The nanobody studied here covers a largely helical surface, rich in acidic side chains, on the flagellar protein FliT from Psychromonas. Every structure and every effect on binding described below is a computed prediction, not a measurement.

Target sequence: MRDNALQQSYIKQVKLLTGGLQRATEHEDLDQISKYEAVIEKLLTDLAGKEIPPALRLALSKLKVQHEQTSEIITEKLNDVKSALVNLNKSKKRMGAYSQSSITNIIVKA

Starting nanobody: QVQLVESGGGLVQPGRSLRLSCAASGYDFSNYRMAWYRQAPGKQRELVASILGETYIKYADSVKGRFTISRDNGKNTVYLQMNSLKPEDTAVYYCNVRRHNYWGQGTQVTVSS

Predicted complex (target, then binder):
């Protein structure tokens, strides 16, 4: 990438995506996160195989950090859901103990 | 090897302050959630505060407005500033890296007259 105007255009776009993803993550807005992820994927595809100048590399590294933080928060939410499902299955297991068929219904998580 | 070392605990009077530190070594945890937990005698371990990056901070309701979590990325260290301490804050305080389930040895905080 040798055009300074093109380089600055990409840097601006990357910074906007980083800020947008940060705000979507702060609100835990999964729909907006998904939309930003799609735009980021398209951008990275456009940049694939191109030489990345230092200033753009720095901007992309900050986007990568934000993306990692977003992934961590999504992972935390998934784990919270898994825990809620385990508790629900424990309640079903207690109800199944009344019916004496609980052993066939025990293993929900391994 | 990864190590988490807590420090700054002690015996203090109600209303006073303490600052806990958790120094991490062996890995850069700047982009991972680090947390303070505490466990009082006879109680389950509970989350006190957590921080991911600089933006994603959570507090237990019982400490909001009194405790502040922060981090120093250059020192790979997380802090807990504990103001207006109460006897119910008495506990062993543990540092944790949530994703990797790493724990420190804990530091005792005792708030008593």
């Amino acid at each position: 990438m040798r055009d300074n105007a093109l380089q600055q255009s990409y840097i601006k776009q990357v910074k906007l995506l980083t800020g947008g993803l940060q705000r979507a993550t702060e609100h835990e807005d999964l729909d907006q996160i998904s939309k930003y992820e799609a735009v980021i994927e398209k951008l990275l595809t456009d940049l694939a195989g191109k030489e990345i100048p230092p200033a753009l590399r720095l901007a992309l590294s900050k986007l990568k950090v934000q993306h990692e933080q977003t992934s961590e928060i999504i992972t935390e939410k998934l784990n919270d859901v898994k825990s809620a499902l385990v508790n629900l299955n424990k309640s079903k297991k207690r109800m199944g103990a009344y019916s004496q068929s609980s052993i066939t219904n025990i293993i929900v998580k391994a | 090897q990864v190590q988490l070392v807590e420090s700054g605990g002690g015996l203090v009077q109600p209303g006073r302050s303490l600052r806990l530190s958790c120094a991490a070594s062996g890995y850069d945890f700047s982009n991972y959630r680090m947390a303070w937990y505490r466990q009082a005698p006879g109680k389950q371990r509970e989350l006190v505060a957590s921080i991911l990056g600089e933006t994603y901070i959570k507090y237990a309701d019982s400490v909001k407005g009194r405790f502040t979590i922060s981090r120093d990325n250059g020192k790979n260290t997380v802090y807990l500033q504990m103001n207006s301490l109460k006897p119910e804050d008495t506990a062993v305080y543990y540092c944790n890296v949530r994703r990797h389930n790493y724990w420190g040895q804990g530091t005792q905080v005792t708030v008593s007259s």

Residues are numbered sequentially along each chain, without an antibody numbering scheme. The starting nanobody is the first baseline, and each round mutates the best design so far.

## Round 1

Problem: What do G53L in the binder's CDR2 and R98K and R99K in CDR3 do?

Solution: Predicted binding is greatly reduced. In the baseline, R98 forms salt bridges with target E76 and D80, R99 pairs with E72, and G53 grazes Q69. Lysine keeps the charge but has less reach, while leucine adds bulk. The variant cannot be placed reliably, so either explanation is conjecture.

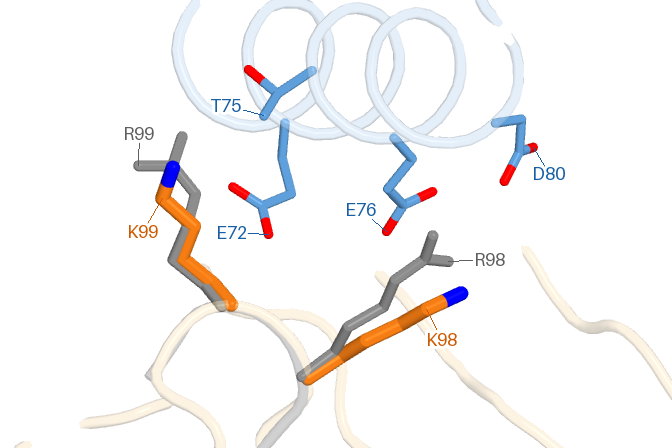
R98K and R99K are overlaid on the baseline pose near E72, E76 and D80, with old side chains gray, new ones orange and target residues blue. Here and below, any dashes link polar atoms that lie close in one sampled model; the description keeps to bonds found in a majority of the models.

## Round 2

Problem: How does CDR2 respond to G53A, T55A and Y56D?

Solution: Predicted binding is sharply reduced. Baseline T55 rests against target E26, while Y56 covers T25, E26, Q69 and I73 and hydrogen-bonds to Q66. No dependable pose emerges, but aspartate plausibly sacrifices that coverage and repels E26.

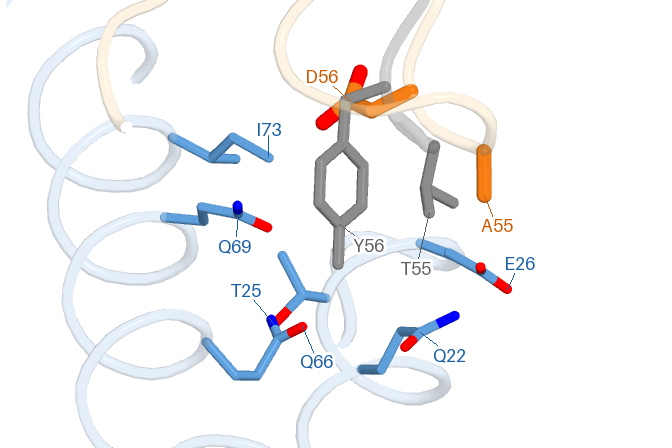
Y56D and T55A are overlaid on the baseline pose near target T25, E26, Q66 and I73.

## Round 3

Problem: What follows from N31M in CDR1 with G53E and Y56S?

Solution: The result is much reduced predicted binding. Methionine cannot reproduce N31's hydrogen bond to target E68, serine lacks Y56's broad ring, and glutamate brings negative charge toward an acidic surface. Any might matter, since the new contacts are unresolved.

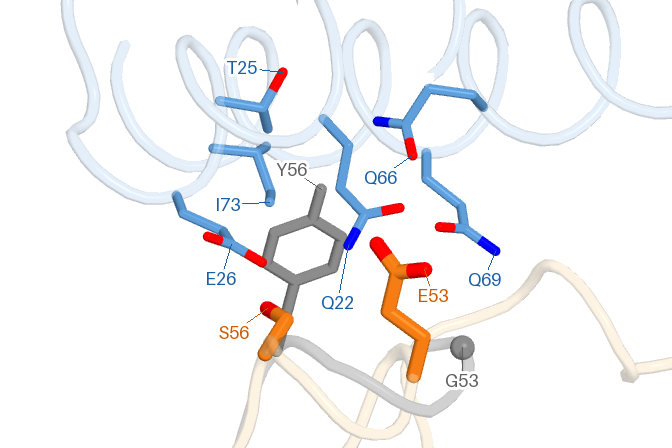
Y56S and G53E are overlaid on the baseline pose near target E26, Q66, Q69 and I73.

## Round 4

Problem: What happens with R33Q in CDR1, G53N and R99L?

Solution: Predicted binding is heavily reduced, and the pose becomes uncertain. Neutral replacements cannot form the salt bridges from R33 to target E76 and from R99 to E72. Losing both may be costly, although G53 changes too.

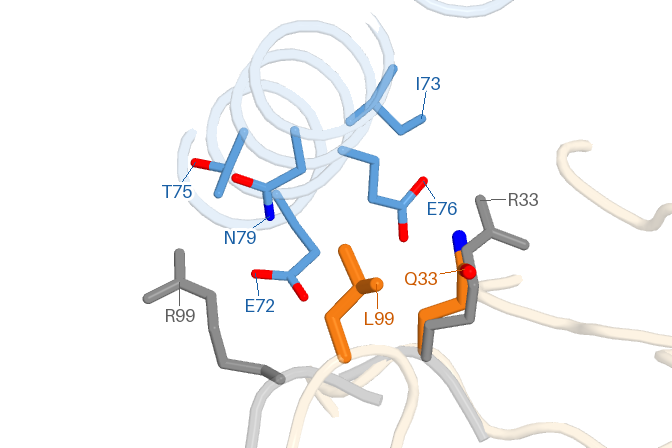
R33Q and R99L are overlaid on the baseline pose near target E72, I73 and E76.

## Round 5

Problem: How does the binder fare with Y32H in CDR1, G53L and R98S?

Solution: Predicted binding is markedly reduced, with no trustworthy placement. Y32 only brushes target E72, whereas serine gives up R98's charge pairing with E76 and D80. Every round so far also replaces G53, so the loop may need glycine's flexibility, though no variant tests that alone.

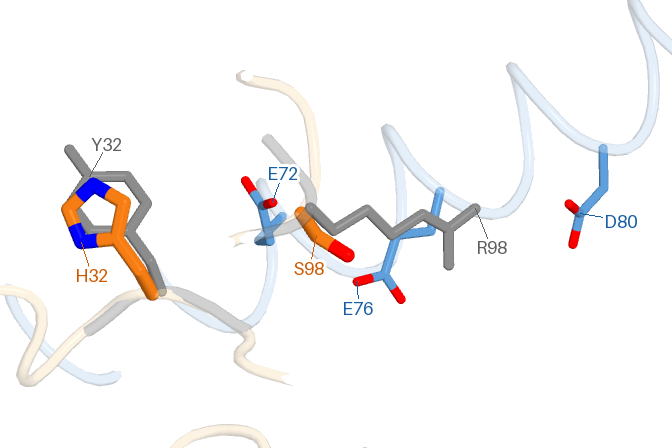
Y32H and R98S are overlaid on the baseline pose near target E72, E76 and D80.

## Round 6

Problem: What comes of L52S in CDR2 alongside Y56F and R99K?

Solution: This set leaves predicted binding greatly reduced. L52 lies against target Q69, E72 and I73, and serine offers far less nonpolar surface. Phenylalanine also lacks the hydroxyl Y56 offers Q66. Without a settled pose, these effects and the lysine's remain guesses.

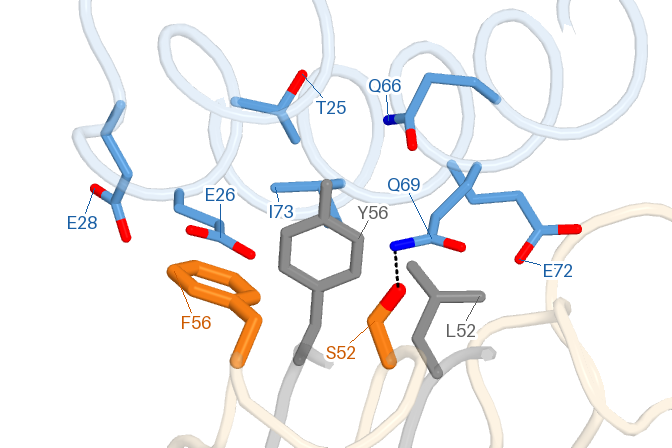
Y56F and L52S are shown with target E26, Q66, Q69, E72 and I73.

## Round 7

Problem: What is the effect of N31T, L52I and R98Y?

Solution: Predicted binding is strongly reduced. Threonine and isoleucine branch close to the backbone, which could disturb N31's bond to target E68 and L52's fit against I73. Tyrosine removes the charge facing E76 and D80. The complex is too uncertain to distinguish these possibilities.

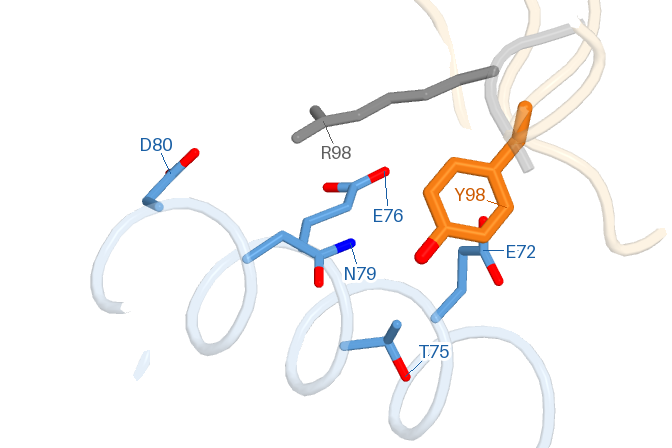
R98Y is overlaid on the baseline pose near target E72, E76 and D80.

## Round 8

Problem: Where do N31M, R33N and L52A lead?

Solution: They lead to far reduced predicted binding and an undetermined pose. N31's bond to target E68, R33's salt bridge with E76 and L52's contact with I73 all rely on side-chain features these mutations remove, which may leave too little support.

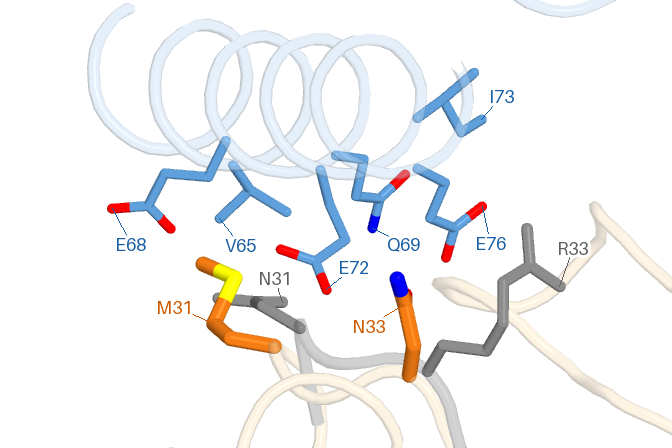
N31M and R33N are overlaid on the baseline pose near target E68, E72 and E76.

## Round 9

Problem: How do L52F, Y56D and R98Y act together?

Solution: Predicted binding is severely reduced, with no credible arrangement to inspect. Position 52 grows beside target Q69 and I73. Meanwhile the binder gains a negative charge near E26 and loses a positive one near E76 and D80, probably a poor match for this surface.

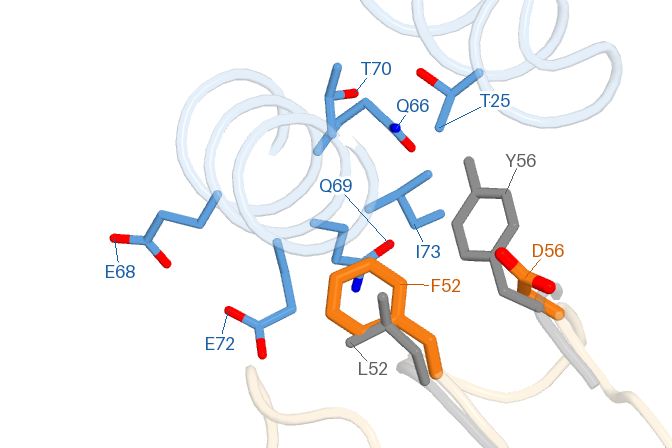
Y56D and L52F are overlaid on the baseline pose near target T25, Q66, Q69 and I73.

## Round 10

Problem: What results from combining Y56F, R98Y and R99L?

Solution: Predicted binding is greatly improved, and this becomes the baseline. The binder shifts. F56 lies against target E26, E28 and I73, giving up the bond to Q66. Y98 hydrogen-bonds to E76 in place of the old salt bridges, and L99 merely skims E72.

Binder N31 loses its bond to E68, but the backbones of N31 and R33 now bond to target Q69, and Y32 meets V65. L52 leaves Q69 and sits against Q22, T25 and E26. Each mutation appeared earlier in a losing set, so the gain probably reflects the combination and its new pose.

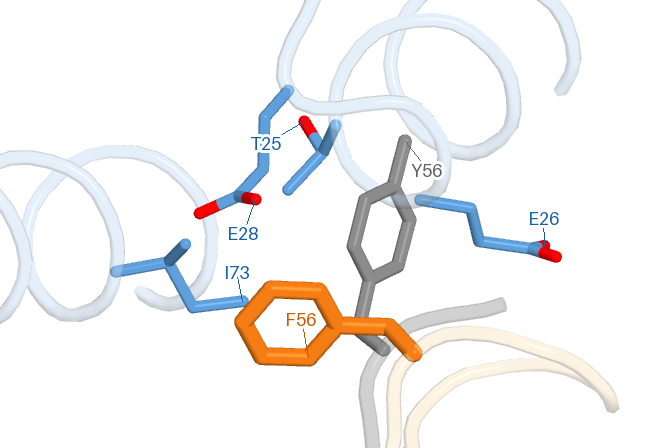
Y56F is shown near target T25, E26, E28 and I73, with the old binder overlaid on the new pose.

## Round 11

Problem: What do N31S, F56I and Y98H change?

Solution: Predicted binding is reduced. S31 retains the backbone bond to target Q69, I56 trades E28 for T25, and H98 bonds to E72 instead of E76. Binder R33 gains a salt bridge with E72 and L52 swaps Q22 for Q69, but T55 loses its hydrogen bond to E26. A looser hold around E26 and E28 may explain the decline.

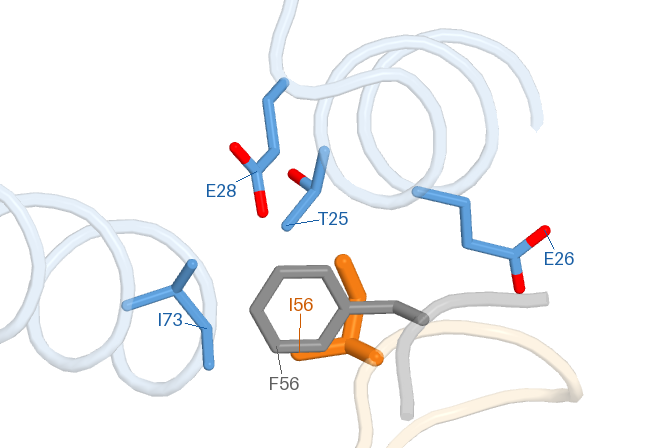
F56I is shown with target T25, E26, E28 and I73.

## Round 12

Problem: What happens on introducing R33L, L52W and Y98W?

Solution: Predicted binding is drastically reduced, and placement is unreliable. Leucine removes R33's salt bridge with target E76. The tryptophans may be too bulky where L52 meets Q22, T25 and E26 and where Y98 bonds to E76.

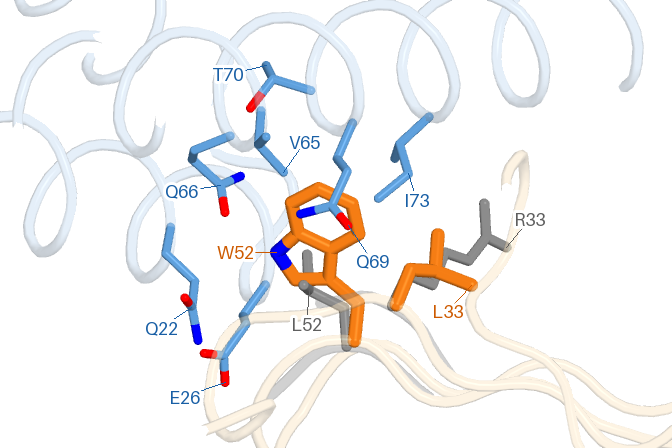
L52W and R33L are overlaid on the baseline pose near target Q22, E26, Q69 and I73.

## Round 13

Problem: How do F56N and K58R in CDR2 fare with Y98K?

Solution: Predicted binding is improved, and all three are carried forward. N56 loses the ring's contact with target I73 but hydrogen-bonds to E28 and the backbone of E26. Where K58 hardly reached D80, R58 forms salt bridges with E76 and D80. K98 gives up Y98's hydrogen bond, only grazing E72 and E76.

Elsewhere, binder R33 pairs with E72, L52 exchanges Q22 for I73, and L99 meets V65. The new polar contacts likely outweigh the losses, though no mutation is isolated.

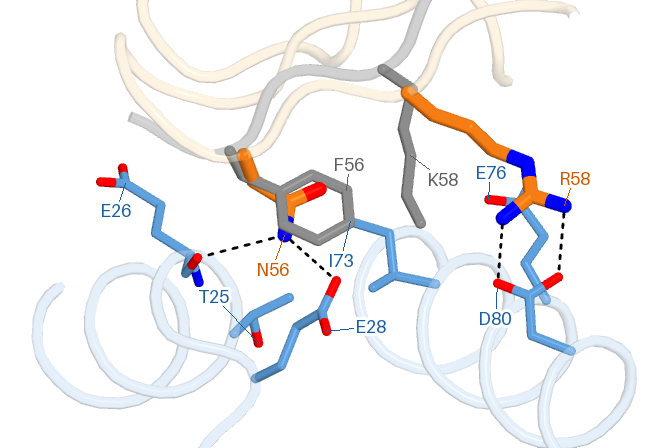
F56N and K58R are shown with target E26, E28, E76 and D80.

## Round 14

Problem: What follows from N31G, N56R and L99R?

Solution: Predicted binding is steeply reduced, without a convincing pose. Arginine may be too long to repeat N56's bonds to target E26 and E28, or may fit poorly where L99 rests on V65, E68 and Q69. Glycine could loosen the backbone that bonds to Q69. Extra positive charge is evidently no guarantee.

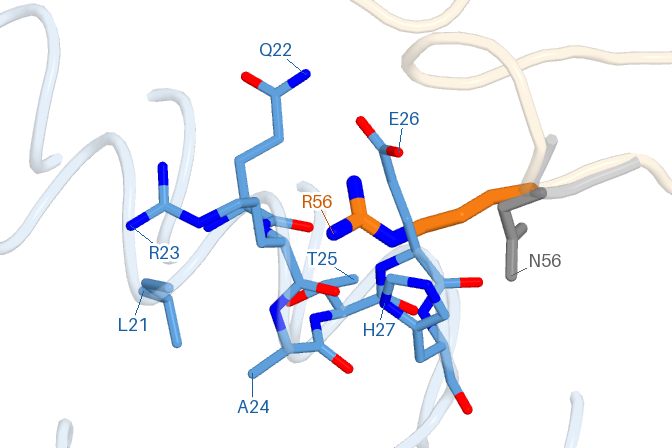
N56R is overlaid on the baseline pose near target T25, E26 and H27.

## Round 15

Problem: What is the effect of Y32L, L52F and L99N?

Solution: With these, predicted binding is improved, giving a new baseline. F52 keeps leucine's contacts with target T25, E26 and I73 and extends to Q22, Q66 and Q69. N99 exchanges nonpolar contact for a hydrogen bond to E72, while L32 touches V65 more lightly than tyrosine did. The backbones of binder E54 and T55 gain bonds to E26.

The ring plausibly fills this space better. L52F also featured in round 9, with different partners and a different baseline, so context seems to matter.

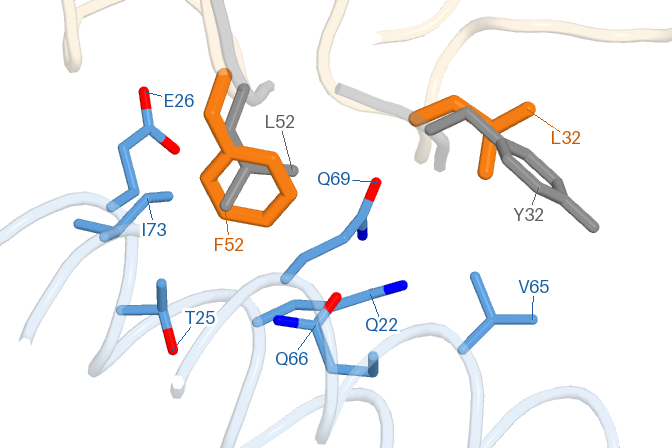
L52F and Y32L are shown with target Q22, E26, V65, Q66, Q69 and I73.

## Round 16

Problem: How does CDR2 respond to E54D, N56Q and R58G?

Solution: Predicted binding is greatly reduced. Glycine erases R58's salt bridges with target E76 and D80. The other mutations alter side-chain length, perhaps upsetting E54's backbone bond to E26 and N56's bonds to E26 and E28. No firm pose is available to check this.

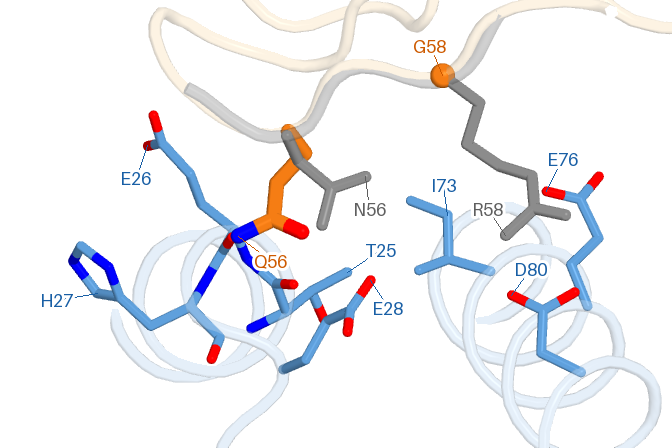
N56Q and R58G are overlaid on the baseline pose near target E26, E28, E76 and D80.

## What FliT wants from a binder

The best design comes from round 15 and carries Y32L, L52F, Y56N, K58R, R98K and R99N. Its interface is confidently modelled, and predicted binding is greatly improved over the start.

Final nanobody: QVQLVESGGGLVQPGRSLRLSCAASGYDFSNLRMAWYRQAPGKQRELVASIFGETNIRYADSVKGRFTISRDNGKNTVYLQMNSLKPEDTAVYYCNVKNHNYWGQGTQVTVSS

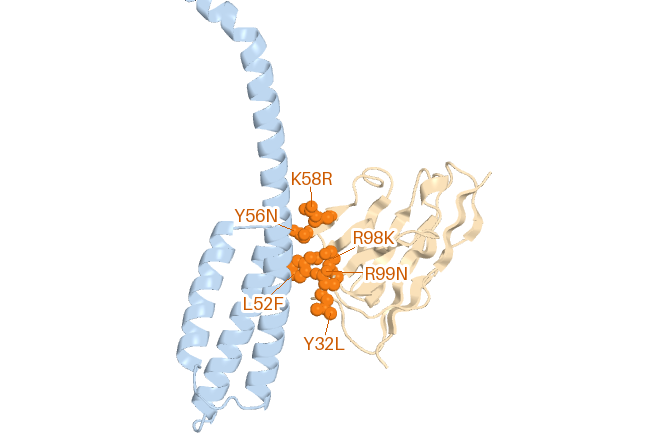
The final complex shows the target in pale blue, the binder in pale orange and the mutated side chains as orange spheres.

The predictions favor positive side chains at binder positions 33, 58 and 98: R33 and K98 pair with target E72 and E76, and R58 with E76 and D80. They favor phenylalanine at 52, spanning target Q22 to I73 across the helical surface. Compact polar residues suit the remaining acids, with T55 bonding to E26, N56 to E26 and E28, and N99 to E72. Backbone bonds complete the interface, from binder N31 and R33 to target Q69 and from E54 and T55 to E26.

The predictions disfavor sets that replace G53, remove the charge at 33 or 58, put tryptophan or a tiny residue at 52, or put aspartate or a long flexible side chain at 56. Because mutations always came in groups, these cautions apply to combinations, and a mutation that loses in one setting may help in another.